A binder for this site on D-ribose pyranase from Thermosipho africanus faced a problem of mixed chemistry. The surface consists mostly of loops, where aromatic and aliphatic side chains lie among charged groups and backbone amides, and covering the greasy parts risks stripping water from their polar neighbors.

Target sequence: MKKTGIFNSEISRVIAKLGHKDKIAIVDLGFPIPSHVERIDIVLDFGRPTFEEVLKVILKELEVEQVILAHESSKKFEQIIKENIPRVEFLKISHEELKKLTNDVVAVIRTGDVVPYSNAILVSGVIF

Starting minibinder, 63 residues: QSEEEEIREMVREEFPELYPLPPDVERILLGEPPESDYYDPETAEEIRRLGQEILRRWREANQ

Predicted structure:
Amino acid sequence: MKKTGIFNSEISRVIAKLGHKDKIAIVDLGFPIPSHVERIDIVLDFGRPTFEEVLKVILKELEVEQVILAHESSKKFEQIIKENIPRVEFLKISHEELKKLTNDVVAVIRTGDVVPYSNAILVSGVIF
Amino acid sequence: QSEEEEIREMVREEFPELYPLPPDVERILLGEPPESDYYDPETAEEIRRLGQEILRRWREANQ
Repeated sequence: MKKTGIFNSEISRVIAKLGHKDKIAIVDLGFPIPSHVERIDIVLDFGRPTFEEVLKVILKELEVEQVILAHESSKKFEQIIKENIPRVEFLKISHEELKKLTNDVVAVIRTGDVVPYSNAILVSGVIF
Repeated sequence: QSEEEEIREMVREEFPELYPLPPDVERILLGEPPESDYYDPETAEEIRRLGQEILRRWREANQ
């Protein structure tokens, strides 16, 4: 049995494959996921898990150099990310541009979060 | 107690991180159409079904 880290097998597999500049997305319940991109649907129930709960788990094993989010997102959402990844570079784009950019991510992780615009693309950094 | 008040109480108790609900989410849970187009119809229906199941469980736990 794994002693620590990310216990979800599909998320662990994806994280292990990421190279520098590869992207993954964490999205809310309402986000349209492109049909050709790997979908990791971890919705347990209404509002569960939240975006932040999933982010915290992913950050156990992923070095993140940039976070891309919609400028339509709330200040609360921005603060959640800043608290979990201090000093990370933000790139704010329109929600429509964010949807287009998800065509280029390695995988999309769908959360149960119901707050609109609770979506972010994480750009993989390096540990060296 | 109205269904609106039950939904708000349930959310405060079970999902405090989501409280107060965004207005369109509350509309969907009450069976009303959302005002924005953020949610496509299939997703809105999924939100409604999930929320009603949670409300049913909450009512049973509080009887």

All structures here were predicted, and every verdict on binding was computed from them, not measured. Each mutant was built on the best design so far, called the reference, and compared with it.

The first mutant combined F15H, in a binder loop, with I54A, in helix 3. The starting design had no reliable placement on the target, so neither old residue had contacts to assign. Carrying both swaps, the binder was predicted to attach more firmly, and it became the reference. His15 lay against the target's Phe46 and Arg48, while Ala54 only grazed Phe46. The histidine seemed the likelier contributor, but the swaps were not separated.

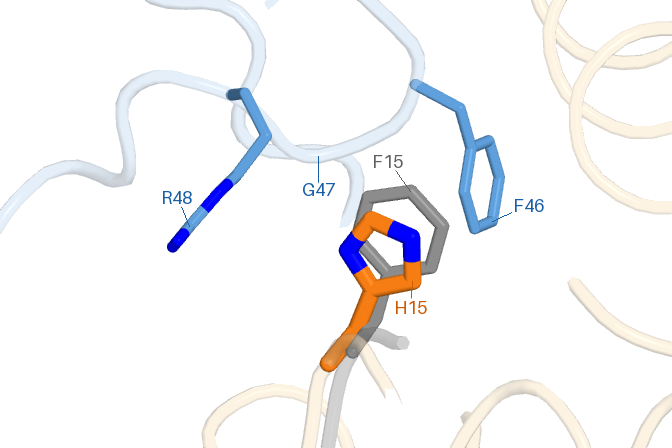
F15H, with the old side chain in gray, the new one in orange, and target residues Phe46, Gly47 and Arg48 in blue. The close-ups each come from a single predicted structure, whose polar contacts are dashed; the text follows the consensus of the predictions, so the two can differ.

L50Q replaced a helix 3 leucine that rested on the target's Phe46. The prediction amounted to a setback, and leucine stayed. The mutant lost its defined position, perhaps because a polar amide was a poor partner for the aromatic ring.

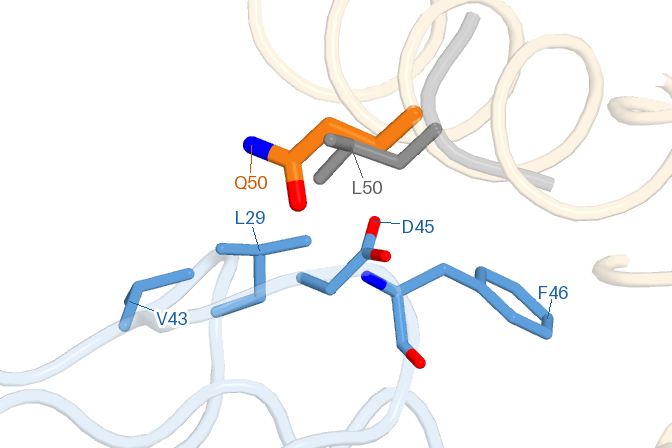
L50Q beside target residues Leu29, Val43, Asp45 and Phe46.

L18Q changed a loop leucine touching the target's Phe46 and Val114, and T43E a helix 3 threonine touching its Gly30. Taken together, the swaps appeared to favor predicted binding strongly, and both were kept. Gln18 hydrogen-bonded to the target's Asp113 and the backbone of Val114, while Glu43 still met Gly30. The new bonds plausibly outweighed the loss of contacts from the binder's Tyr39 and Ile47 to Val114, although Gln18 was not tested alone.

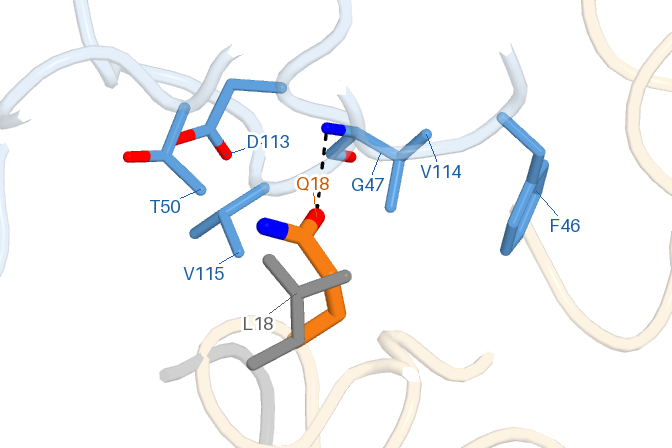
L18Q among target residues Phe46, Gly47, Asp113 and Val114.

L21V shortened a loop residue that leaned on the target's Phe46. The expected effect on affinity was beneficial, and the swap joined the reference. Val21 made no lasting target contact, but the binder's Val11 now reached Phe46 and its Leu50 reached the target's Asp45. The smaller side chain may have let the helices settle closer.

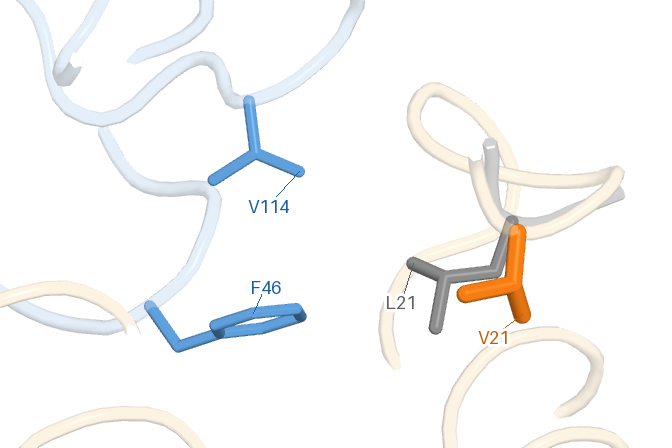
L21V near target residues Phe46 and Val114.

V11M altered that helix 1 contact with the target's Phe46, alongside E26L in helix 2 and E35K in a loop, both at positions without a steady partner. With these swaps, the binder was modelled as holding more firmly, and all were retained. Met11 stayed on Phe46, and the other two remained uninvolved. The binder's His15 and Gln18 gained contacts with the target's Gly47, and its Glu17 backbone bonded to the target's Lys76. Methionine may have adjusted the fit, though the altered charge could also have mattered.

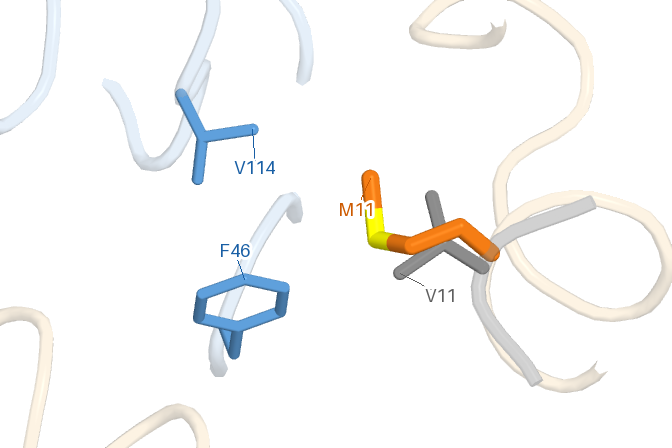
V11M with target residues Phe46 and Val114.

Y19L, Y38H and E43D came together. In the binder's loops, Tyr19 brushed the target's Lys76, while Tyr38 nestled against its His95 and Pro116 and hydrogen-bonded to its Asp28, Asn119 and Tyr117 backbone. The binder's Glu43 touched the target's Gly30. The computed result was a major setback, leaving the reference unchanged. No dependable binding position emerged. Losing the well-connected Tyr38 was the most plausible cause, though not an isolated one.

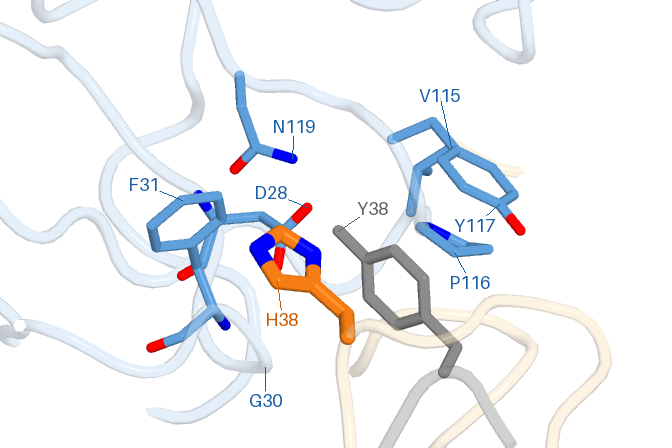
Y38H laid onto the earlier design's pose, with target residues Asp28, Pro116, Tyr117 and Asn119.

Another mutant joined Y38H to Q18E and L50I. Besides the tyrosine's network, this involved Gln18's bonds to the target backbone at Gly47 and Val114, and Leu50's contact with the target's Leu29 and Phe46. As a group, the swaps appeared to disfavor modelled binding heavily, and they were dropped. The binder could not be placed with confidence. A carboxylate near the target's Asp113 might have added repulsion to the loss of tyrosine.

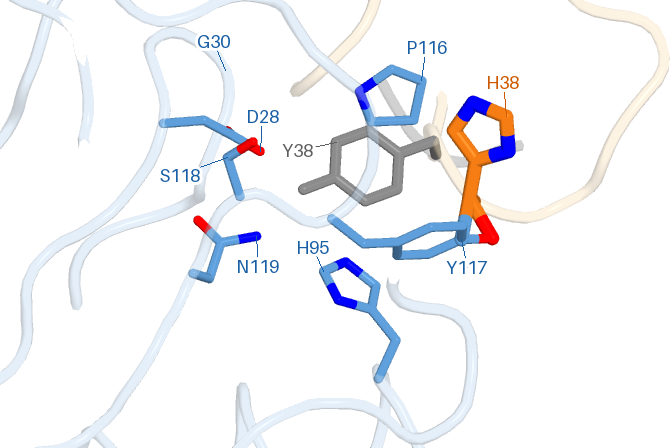
Y38H with target residues Asp28, His95, Tyr117 and Asn119.

M10F, H15F and Q18H changed a helix 1 methionine that skimmed the target's Phe46 and two loop residues that bonded to its backbone, His15 at Phe46 and Gln18 at Gly47 and Val114. The predicted effect on affinity was sharply detrimental, and the reference stood. Phe10 still only skimmed the ring, Phe15 lay along the target's Phe46 to Arg48, and His18 touched only its Val115. Packing apparently could not replace the lost hydrogen bonds.

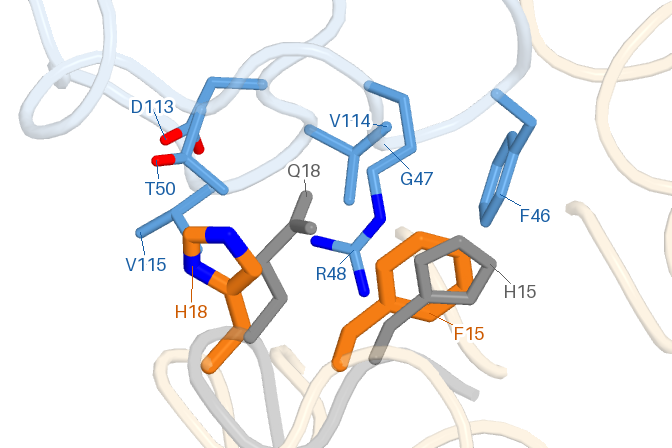
Q18H and H15F with target residues Phe46, Gly47, Arg48, Val114 and Val115.

Q1M changed the binder's first residue, which had no regular contact with the target. Carrying it, the binder was expected to attach about as firmly as before, and it was not adopted. Met1 likewise found no partner, which probably explained the indifference.

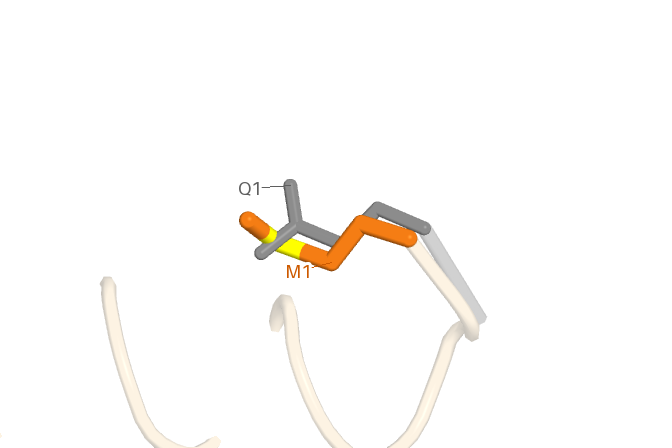
Q1M, with no target residue close enough to be drawn.

Q1M was then paired with M10Y, at the edge of the target's Phe46. In sum, the prediction was a roughly neutral change, and neither swap was kept. Tyr10 made fuller contact with Phe46 while the binder's Ala54 lost touch with it, so gain and loss may have cancelled.

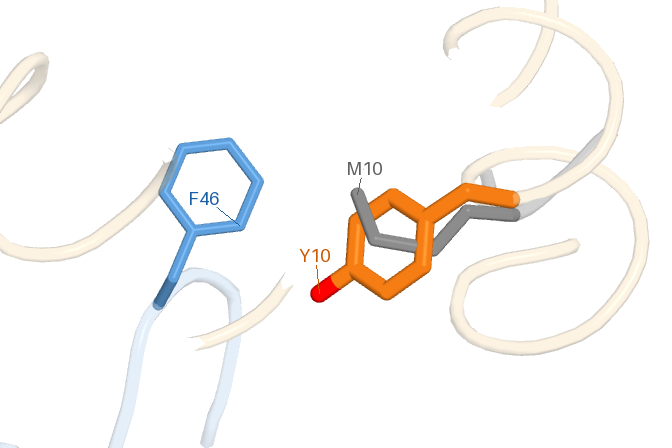
M10Y beside target residue Phe46.

Y38F removed just the hydroxyl from the tyrosine that bonded to the target's Asp28, Asn119 and Tyr117 backbone. Taken on its own, it appeared to disfavor predicted binding severely, and tyrosine was retained. Even with the ring preserved, the binder had no convincing placement. This implied that the hydroxyl's hydrogen bonds anchored the loop in a polar part of the site.

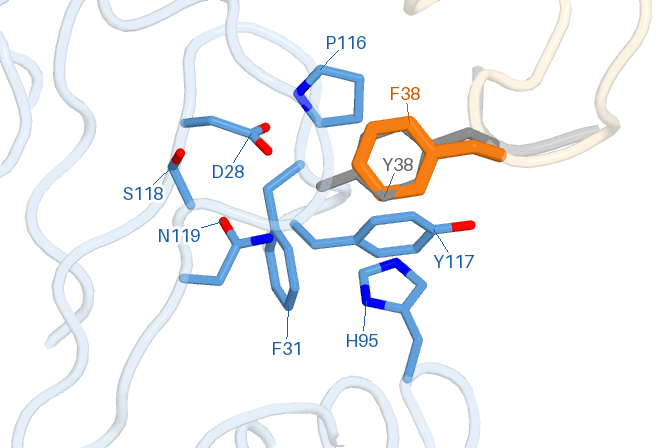
Y38F among target residues Asp28, His95, Pro116, Tyr117 and Asn119.

H15W enlarged the histidine that lay on the target's Phe46 and Gly47 and bonded to the Phe46 backbone. The computed effect on affinity was strongly detrimental, so His15 stayed. Trp15 kept those interactions and added the target's Arg48, while the binder's Ala54 slipped off Phe46. The contacts did not explain so large a loss.

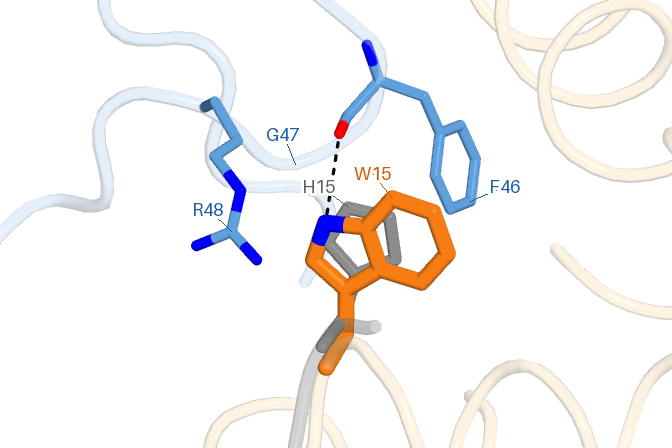
H15W against target residues Phe46, Gly47 and Arg48.

E14D shortened a helix 1 glutamate whose backbone bonded to the target's Arg48. Its companion, E17M, replaced a loop glutamate that touched the target's Thr50, sat near its like-charged Glu53 and made a backbone bond to its Lys76. With both swaps, the binder was predicted to attach far less firmly, and they were discarded. Asp14 kept its bond, but Met17 retained only Thr50, and the binder's His15 left the target's Gly47. A shifted loop may have cost more than the relief of repulsion gained.

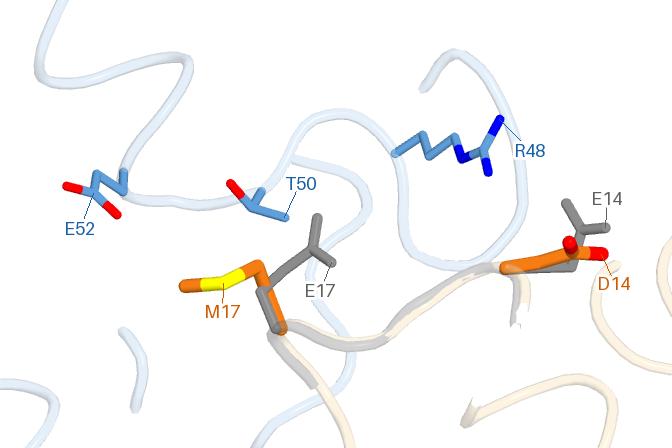
E17M and E14D near target residues Arg48, Thr50 and Glu52.

S2T, M10Y, E43I and A44I were tried together. Ser2, near the binder's tip, and Ala44, in helix 3, had no stable partners, while Met10 grazed the target's Phe46 and Glu43 met its Gly30. The modelled verdict was an improvement, and this mutant became the reference. Tyr10 settled on Phe46 as the binder's Leu50 and Ala54 left it, and Ile43 covered the target's Pro32 as well as Gly30. Thr2 and Ile44 stayed out of steady contact. Since M10Y had looked neutral earlier, nonpolar packing by Ile43 was a reasonable but unproven explanation.

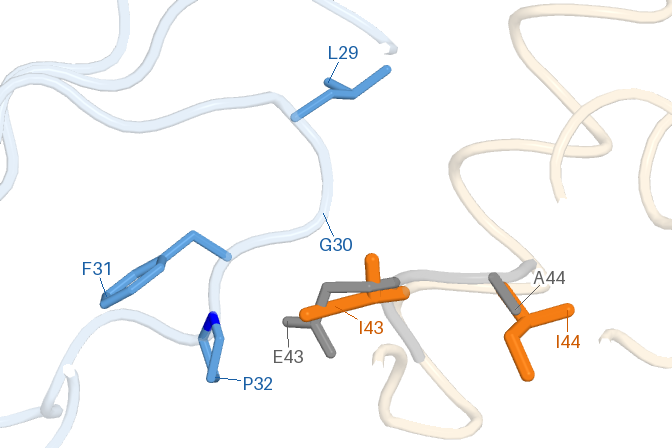
E43I and A44I beside target residues Leu29, Gly30, Phe31 and Pro32.

R12K, H15F, Q18Y and Y19E spanned helix 1 and the following loop. The binder's Arg12 had no persistent contact, His15 and Gln18 bonded to the target backbone, and Tyr19 brushed the target's Lys76. Collectively, the swaps appeared to disfavor computed binding greatly, and none was carried forward. No trustworthy arrangement remained, possibly because the new aromatic rings could not reproduce the loop's hydrogen bonds.

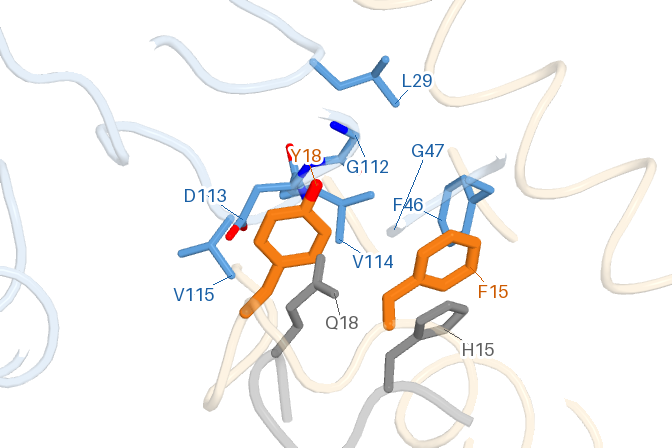
Q18Y and H15F laid onto the earlier design's pose, with target residues Phe46, Gly47, Asp113 and Val114.

Q18L and I43H replaced the glutamine bridging the target's Gly47 and Val114 and the isoleucine covering its Gly30 and Pro32. The expected effect on affinity was highly detrimental, and the reference held. Leu18 touched only the target's Val115, while His43 gave up Pro32 but bonded to the target backbone at Gly30 and Phe31. Loss of the glutamine amide was a likely cause, consistent with every other replacement of Gln18, although each came with additional swaps.

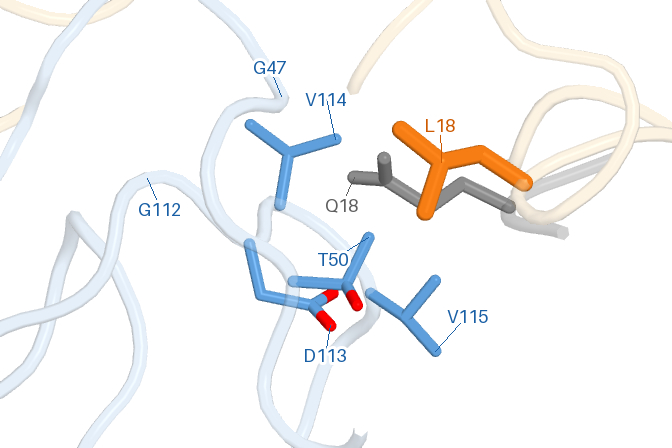
Q18L with target residues Gly47, Asp113, Val114 and Val115.

The best design overall carried S2T, M10Y, V11M, F15H, L18Q, L21V, E26L, E35K, T43I, A44I and I54A. It had a confidently modelled interface and was predicted to bind far better than the start.

Final sequence: QTEEEEIREYMREEHPEQYPVPPDVLRILLGEPPKSDYYDPEIIEEIRRLGQEALRRWREANQ

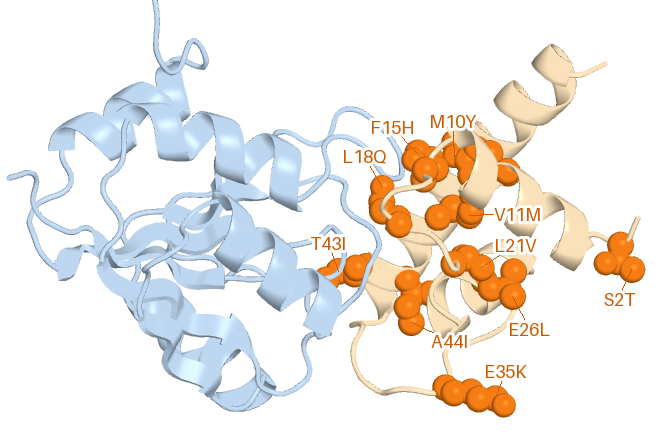
The whole final complex, with the target in pale blue, the binder in pale orange and side chains that differ from the start as orange spheres.

The predictions favored a binder with well-placed polar anchors surrounded by nonpolar packing. The clearest requirement was Tyr38, hydroxyl included, facing the target's Asp28, Tyr117 and Asn119. The binder's His15 and Gln18 were the preferred partners for the target backbone at Phe46, Gly47 and Val114. Around the target's Phe46 ring, the favored design placed aromatic or aliphatic side chains at binder positions 10, 11, 25 and 29, with valine preferred to leucine at 21. Its Pro22 covered the target's Val115 and Pro116, Ile43 the target's Gly30 and Pro32, and Ile47 and Leu50 the target's Leu29. Salt bridges from the binder's Glu46 and Arg57 to the target's Arg110 and Asp45, respectively, were present but never varied. Single swaps argued against phenylalanine at binder position 38, tryptophan at 15 and glutamine at 50, while combined swaps cautioned against replacing Gln18 or changing Glu14 and Glu17 together.